# Fitting a nanobody to a NifB/NifX family protein

The target is a NifB/NifX family molybdenum-iron cluster-binding protein from an unclassified Sulfuricurvum, and the binder is a 123-residue nanobody.

Target sequence: MLIAFASSDGVTVNQHFGWSKSFELYRITEDNAEFIKTLDSSQDAIEDEHEKLAYKISTVKEADIMYCSQIGPTASKMVLASKIYPMRSGENDRIDETIVKLQELLLGNPPPWLQRIVHTTKDKEIKCL

Starting nanobody: QVQLVETGGGLVQPGGSLRLSCTASGFTIDDYFMYWVRQAPGKGLEWLSEIAPATDEWWYADSVKGRFTISRDNAKNTLYLQMNSLQPDDTAVYFCAKSAKPYLTLGSRLDYWGQGTQVTVSS

A model of the two together, with the target as the first chain:
Amino acid sequence: MLIAFASSDGVTVNQHFGWSKSFELYRITEDNAEFIKTLDSSQDAIEDEHEKLAYKISTVKEADIMYCSQIGPTASKMVLASKIYPMRSGENDRIDETIVKLQELLLGNPPPWLQRIVHTTKDKEIKCL
Amino acid sequence: QVQLVETGGGLVQPGGSLRLSCTASGFTIDDYFMYWVRQAPGKGLEWLSEIAPATDEWWYADSVKGRFTISRDNAKNTLYLQMNSLQPDDTAVYFCAKSAKPYLTLGSRLDYWGQGTQVTVSS
Repeated sequence: MLIAFASSDGVTVNQHFGWSKSFELYRITEDNAEFIKTLDSSQDAIEDEHEKLAYKISTVKEADIMYCSQIGPTASKMVLASKIYPMRSGENDRIDETIVKLQELLLGNPPPWLQRIVHTTKDKEIKCL
Repeated sequence: QVQLVETGGGLVQPGGSLRLSCTASGFTIDDYFMYWVRQAPGKGLEWLSEIAPATDEWWYADSVKGRFTISRDNAKNTLYLQMNSLQPDDTAVYFCAKSAKPYLTLGSRLDYWGQGTQVTVSS
């Protein structure tokens, strides 16, 4: 599964979704974690709030999960409408520790949203014929 | 005050149907992830279904897929579970539950649930 972390330092989940200038994209399995790339979300020229949120969502659209320190209710609903699960960290959460906790959930009794993401991975591999 | 009240349980024969209702007060159900879960005697909690806020997106556990249908009526602030083709293994206390926010946290699966309603399937 793919996770976009709202981070300014590449180490902690420290950014509000709507204000984050970059996201750290990771591929996660139950026993592995791979950094893929930094997603650029730094465009500031958009004046309309709804278009700003649509832009932020477009930058993380390949992720299954978007992980941030803060997100508003309207943004959360828009992210969900794009089939991305918004997750909120604690204030001091590290990316590496967060990944370990997610892997523990995958190995244990995963909640419905996590089970859905596992099933959706098959759907993302649907043949285009 | 947030409150969830489950109704519609009872005794039913195998192959029968029940419709469970979950009436919410103190919040708008369309703003949150809503869930049905059950607990069979001597067993842990089992997730049955999820419906996402403000969307038509839903999920079902394999054990109930095709037999159970989650829905909501925002005008009545009520969540439903239509249960068809009930079997003895469906005997449990059924709970509705809500997420704290329209987003998730690792440390919290569910913030609130009702007292539950008993469903008993026996011949």

The site spans target strand residues Y67 and Y85 to R88, along with helical residues such as K77, L80, L102, W113 and R116. Numbering is sequential along each chain, without an antibody scheme.

All structures and binding changes here are computed rather than measured. Each trial makes substitutions in the running best, initially the starting nanobody.

## CDR3 and the target's strands

Trial 1. Binder E57 pairs with target K83 and R116, W59 lies against target P112, and L104 and L106 both touch target M87. Does E57→W + W59→A + L104→N + L106→Y make binding tighter, looser or the same?

Prediction: Looser. The model cannot place this variant reliably, so its contacts are unknown. Giving up salt bridges and nonpolar contacts together is a plausible cause.

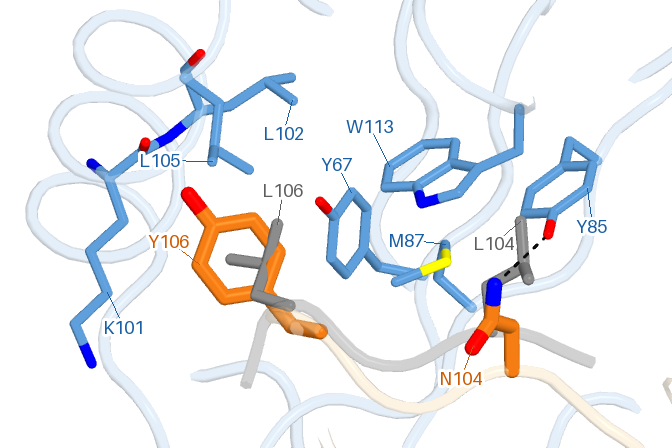
L106→Y and L104→N near target Y67, M87 and W113, with old side chains gray, new ones orange and target residues blue. Dashes in these pictures mark polar contacts in a single prediction; the text counts only contacts that most of the models share.

Trial 2. Binder F33 and P53 touch target L80, P102 meets target P73 and S76, and Y103 hydrogen-bonds to target R88. Would skipping F33→W + P53→F + P102→N + Y103→I mean missing a better binder?

Prediction: No, binding declines. No dependable arrangement emerges. Replacing two prolines may loosen the loops, though no substitution can be singled out.

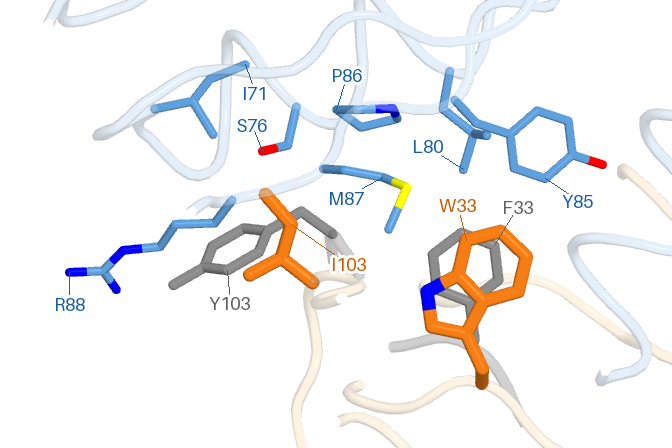
Y103→I and F33→W near target L80, Y85 and R88.

Trial 3. Binder E57 forms salt bridges, while L104 rests against target Y85, M87 and W113, its backbone hydrogen-bonded to target P86 and R88. True or false: E57→Q + L104→M costs some binding?

Prediction: False; binding is about the same, and the running best stands. Methionine, also nonpolar, keeps leucine's contacts. Q57 hydrogen-bonds to target R116 and the backbone of target L80, perhaps offsetting the lost salt bridges.

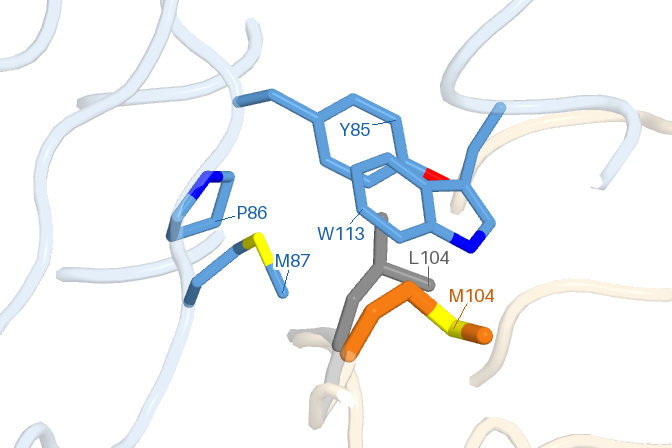
L104→M near target Y85, P86, M87 and W113.

Trial 4. Binder D31 pairs with target K77 and E57 with target K83; L104 lines the strand, and R109 has no steady partner. Does D31→Y + E57→D + L104→T + R109→K raise, lower or preserve binding?

Prediction: Lowers it. The placement becomes uncertain. Tyrosine cannot keep the salt bridge, and threonine may cover the strand poorly.

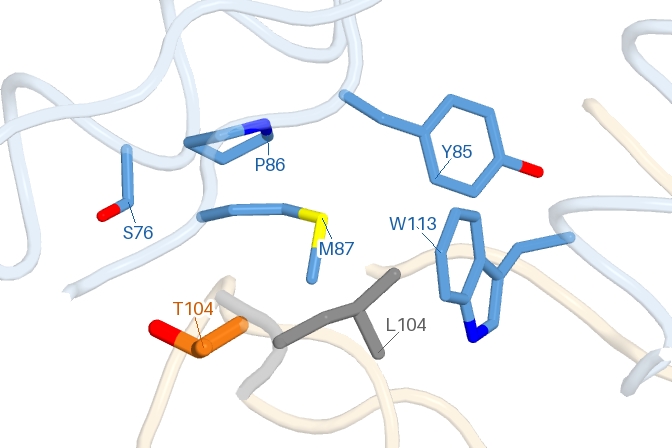
L104→T near target Y85, M87 and W113, with the variant overlaid on the earlier pose.

Trial 5. Binder P102 sits against target P73 and S76. Does P102→E retain, exceed or fall short of the running best's binding?

Prediction: Retains it, and is not carried forward. E102 finds no steady partner, and its neighbors lose contacts with target I71 and P86. Binder L106 now reaches target T98, which may compensate.

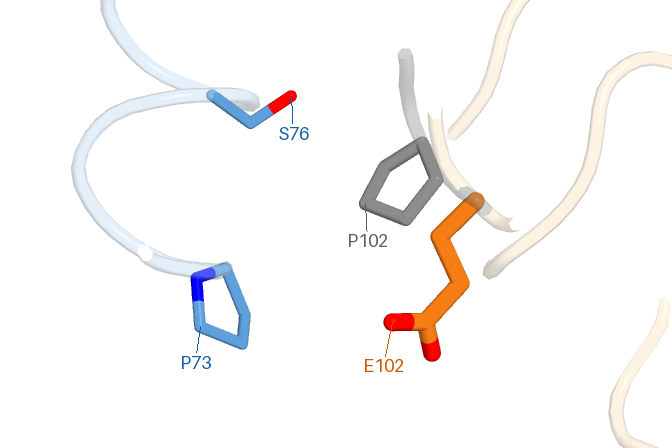
P102→E near target P73 and S76.

Trial 6. Binder W59 covers target P112, Q115 and R116, while L104 touches target M87. With W59→S + L104→F, would the complex be more or less stable?

Prediction: Less stable. The model settles on no clear complex. Serine probably leaves the helix uncovered, while phenylalanine may crowd the strand.

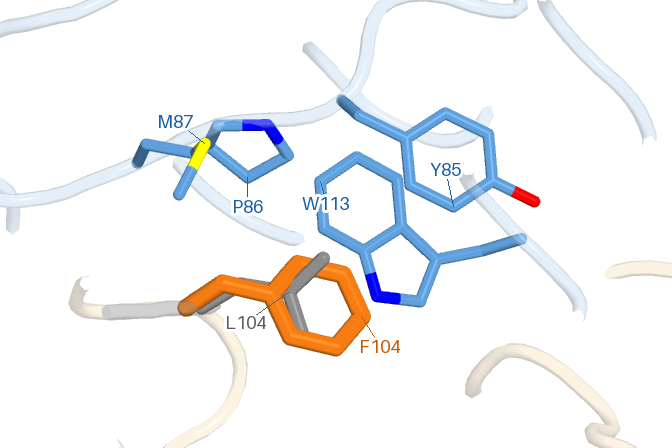
L104→F near target Y85, P86, M87 and W113.

## Contacts across the three loops

Trial 7. Binder D31 and E57 form salt bridges, Y103 touches target I71, P86 and R88, and L106 nestles among target Y67, M87, K101 and L102. What is the verdict on D31→E + E57→D + Y103→H + L106→I: tighter, looser or the same?

Prediction: Looser. The new contacts are unresolved. These substitutions largely conserve chemistry, which suggests that length and shape matter too.

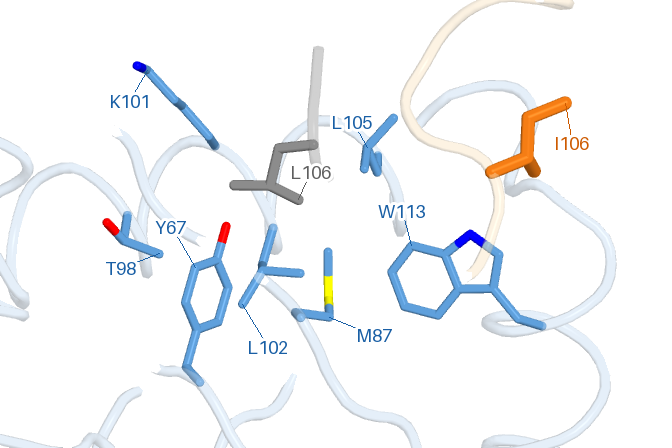
L106→I near target Y67, M87 and L102, with the variant overlaid on the earlier pose.

Trial 8. Binder D31 meets target K77, F33 touches target L80 and Y85, W59 covers target P112, and L104 lines the strand. Would dropping D31→W + F33→K + W59→S + L104→M mean missing a better binder?

Prediction: No, binding declines sharply. There is no trustworthy pose. Since trial 3 tolerates M104, the lost aromatic contacts and salt bridge are likelier causes.

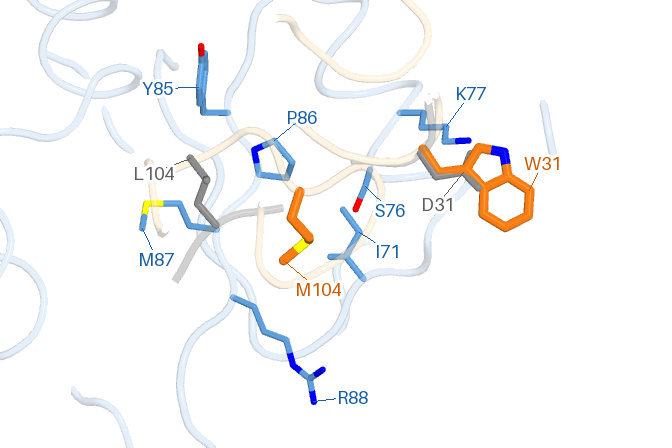
L104→M and D31→W near target K77, Y85 and M87, with the variant overlaid on the earlier pose.

Trial 9. Binder W59 leans on target R116, Y103 and L104 hydrogen-bond to target R88, and R109 makes no lasting contact. True or false: W59→S + Y103→F + L104→F + R109→D costs some binding?

Prediction: True, binding weakens. The docking is uncertain. This set includes the pair from trial 6 and removes tyrosine's hydroxyl, and either could contribute.

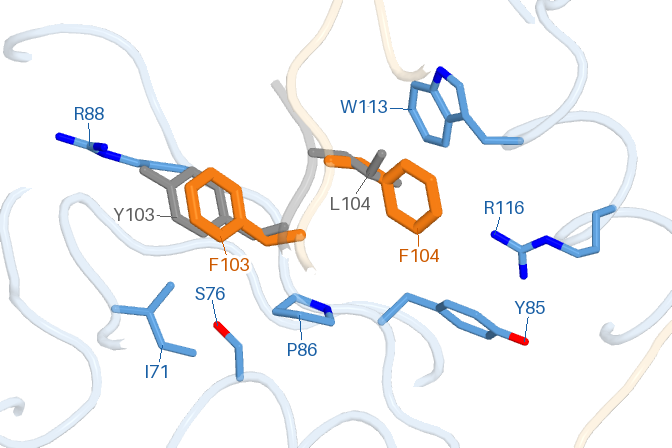
L104→F and Y103→F near target Y85, R88 and W113.

## CDR2 and the target's helices

Trial 10. Binder E50 lies against target P112. Does E50→R raise, lower or preserve binding?

Prediction: Lowers it greatly. The model finds no convincing fit. A longer, positive side chain probably crowds this spot or repels nearby target R116.

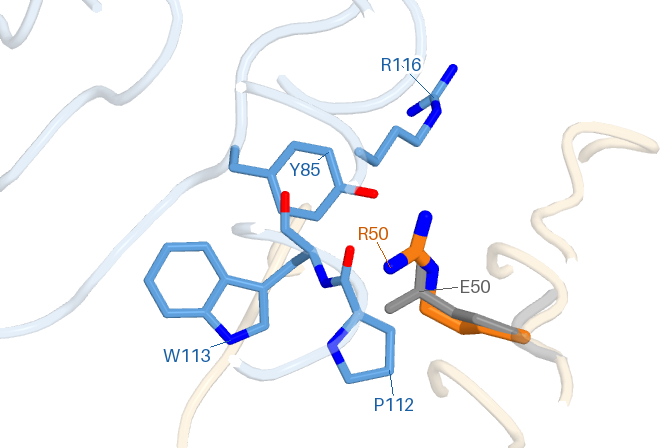
E50→R near target P112, W113 and R116, with the variant overlaid on the earlier pose.

Trial 11. Binder A54 touches target K77. Does A54→L retain, exceed or fall short of the running best's binding?

Prediction: Exceeds it by a wide margin, becoming the running best. L54 still touches target K77, and probably covers more of that lysine's nonpolar stem. The gain comes even though binder F33 leaves target L80, P102 leaves target P73, and E57 loses its salt bridge to target K83.

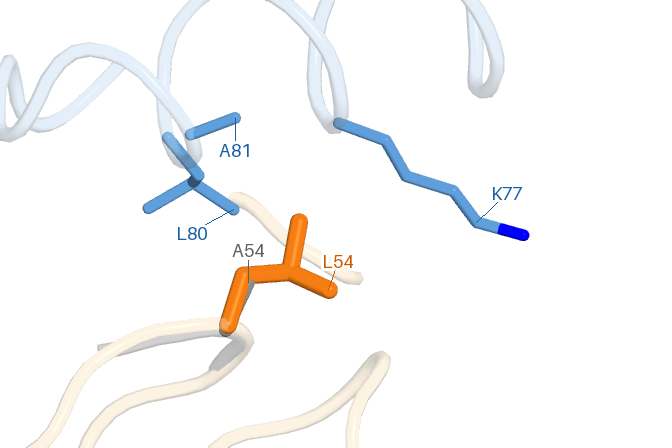
A54→L near target K77, L80 and A81, with the old binder overlaid on the new pose.

Trial 12. Binder T55 grazes target L80, W59 now hydrogen-bonds to target Q115, P102 touches target S76, and L104 meets target M87. With T55→I + W59→S + P102→E + L104→F, would the complex be more or less stable?

Prediction: Much less stable. No contacts can be assigned with confidence. The pair from trial 6 is again a plausible cause.

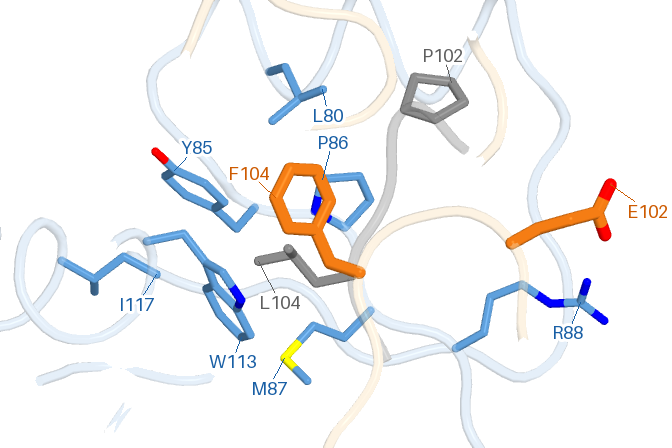
L104→F and P102→E near target Y85, M87 and W113.

## Around target Y85 and W113

Trial 13. Binder L104 touches target M87 and W113, with backbone hydrogen bonds to target P86 and R88. Is binding tighter, looser or the same with L104→F alone?

Prediction: Far looser. The binder's position becomes unclear. With these neighbors, the loop may be unable to fit a rigid ring while staying paired with the strand.

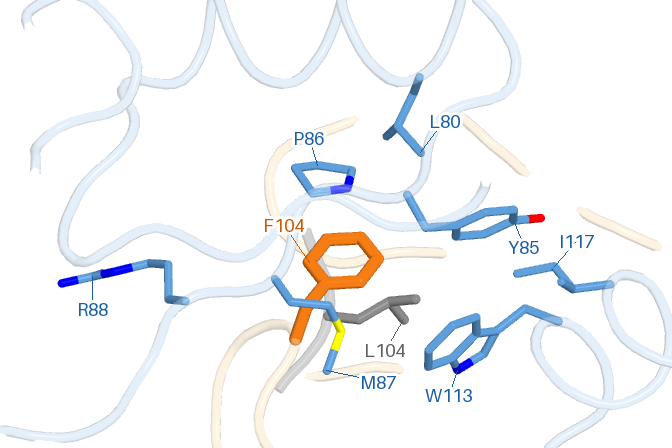
L104→F near target L80, M87 and W113.

Trial 14. Binder F33 touches target Y85, while E50 now pairs with target R116 and hydrogen-bonds to the backbone of target W113. Binder T55 and W58 only brush the surface. Would omitting F33→W + E50→Y + T55→M + W58→K mean missing a better binder?

Prediction: No, binding falls steeply. The geometry is unresolved, but as in trial 10, losing the binder's acidic E50 is a reasonable suspect.

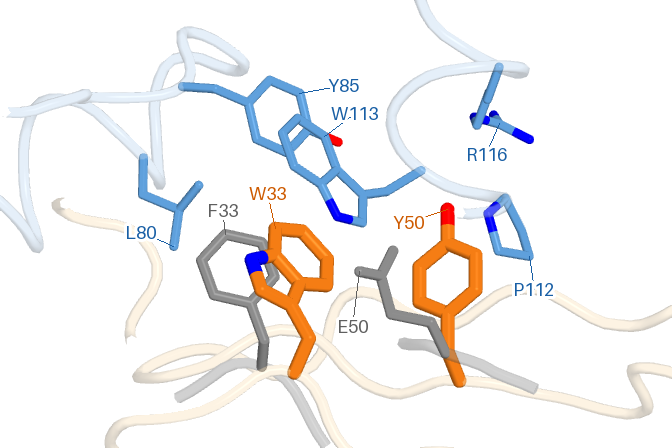
E50→Y and F33→W near target Y85, W113 and R116.

Trial 15. Binder E57 hydrogen-bonds to target Y85 and pairs with target R116, while P102 touches target S76. True or false: E57→D + P102→E costs some binding?

Prediction: False; it gains binding, and both substitutions join the running best. The shorter D57 keeps the hydrogen bond and pairs with target K83 instead. E102 touches target P73 and K77, L54 reaches target L80, and T55 meets target K83. CDR2 may sit more snugly, though neither substitution is tested alone in this background.

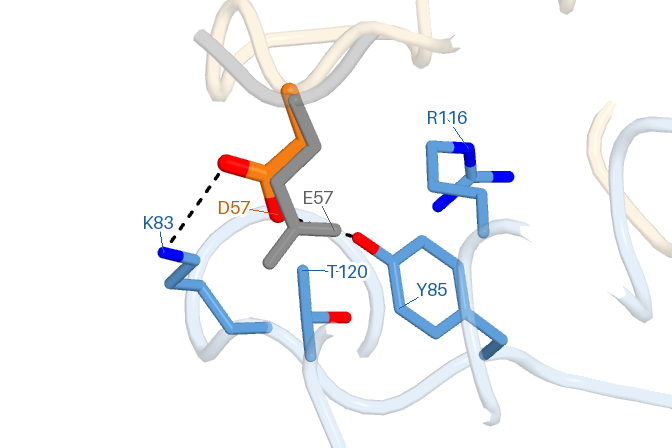
E57→D near target K83, Y85 and R116.

Trial 16. Binder T55 touches target K83, L104 meets target M87 and W113, and binder G107 and S108 lack steady partners. Does T55→I + L104→F + G107→D + S108→V raise, lower or preserve binding?

Prediction: Raises it, giving a new running best. The pose shifts. F104 spreads across target L80, Y85, P86, M87 and W113, keeping the backbone bond to target R88. I55 meets target L80, V108 reaches target L105 and P111, and binder D107 stays unengaged.

Elsewhere, binder F33 trades target Y85 for W113, D57 pairs with target R116, and D31 releases target K77. Since L104→F alone fares badly in trial 13, the changed surroundings probably make room for its ring.

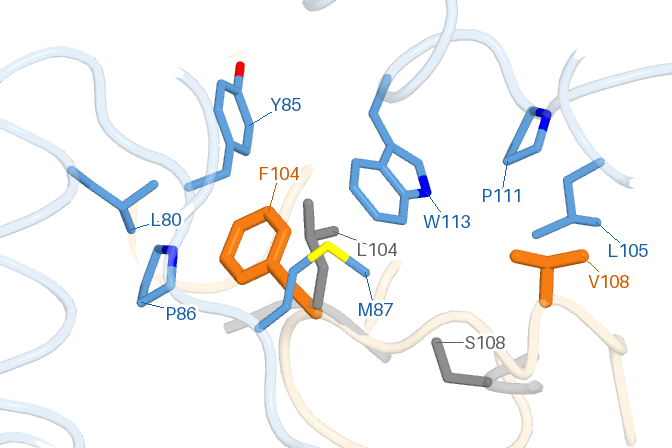
L104→F and S108→V near target M87, L105, P111 and W113.

Trial 17. Binder F33 touches target W113, L54 covers target K77 and L80, D57 pairs with target R116, and L106 meets target M87 and L102. Does F33→Y + L54→I + D57→I + L106→Q retain, exceed or fall short of the running best's binding?

Prediction: Falls far short. No reliable complex forms in the model. Removing a salt bridge and putting polar glutamine on a greasy patch could both hurt.

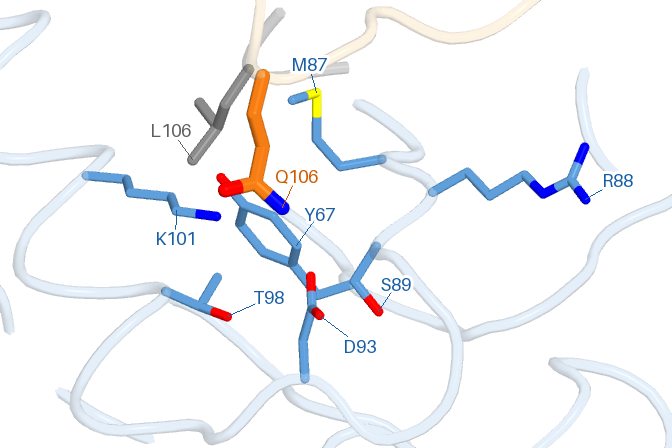
L106→Q near target Y67, M87 and K101.

Trial 18. Binder L54 and F104 both touch target L80, Y103 skims target P73 and R88, and L106 sits among target Y67, M87, K101 and L102. With L54→F + Y103→H + F104→W + L106→W, would the complex be more or less stable?

Prediction: Much less stable. H103 gains hydrogen bonds to target S76 and P86, and W104 keeps most contacts. However, F54 loses target L80, and W106, though hydrogen-bonded to target Y67, loses target M87 and L102. The new polar bonds apparently cannot replace a close nonpolar fit.

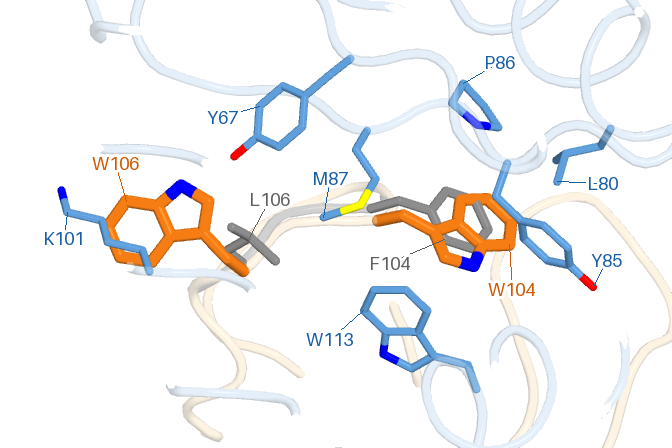
F104→W and L106→W near target Y67, M87, K101 and W113.

## The whole interface

The overall best comes from trial 16. It carries A54→L + T55→I + E57→D + P102→E + L104→F + G107→D + S108→V and is predicted to bind far better than the start, with a confidently modelled interface.

Final sequence: QVQLVETGGGLVQPGGSLRLSCTASGFTIDDYFMYWVRQAPGKGLEWLSEIAPLIDDWWYADSVKGRFTISRDNAKNTLYLQMNSLQPDDTAVYFCAKSAKEYFTLDVRLDYWGQGTQVTVSS

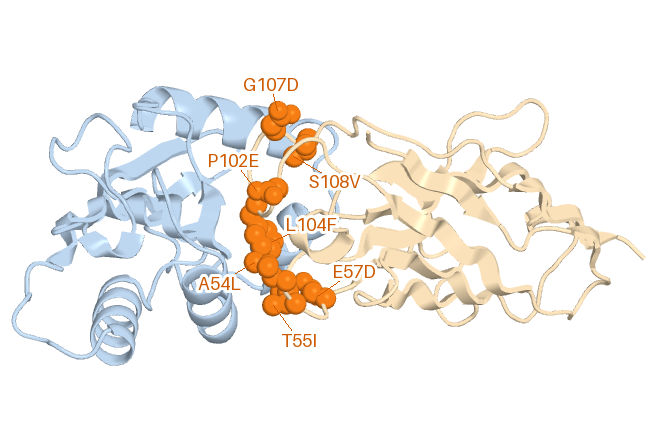
The final complex, with the target pale blue, the binder pale orange and side chains that differ from the start as orange spheres.

The predictions favor well-fitted nonpolar side chains: binder L54 and I55 over target L80, L106 against target M87 and L102, and V108 beside target L105. Only L54 shows its benefit in isolation. Binder position 104 pairs its backbone with the target strand and suits leucine or methionine in the starting context, with phenylalanine favored only alongside other substitutions.

Around target P112, W113 and R116, the predictions favor a binder with aromatic F33 and W59 and acids at positions 50 and 57. They argue against a positive charge at 50 and, less certainly because those substitutions come in groups, against shrinking W59 or putting polar or bulky residues at 106.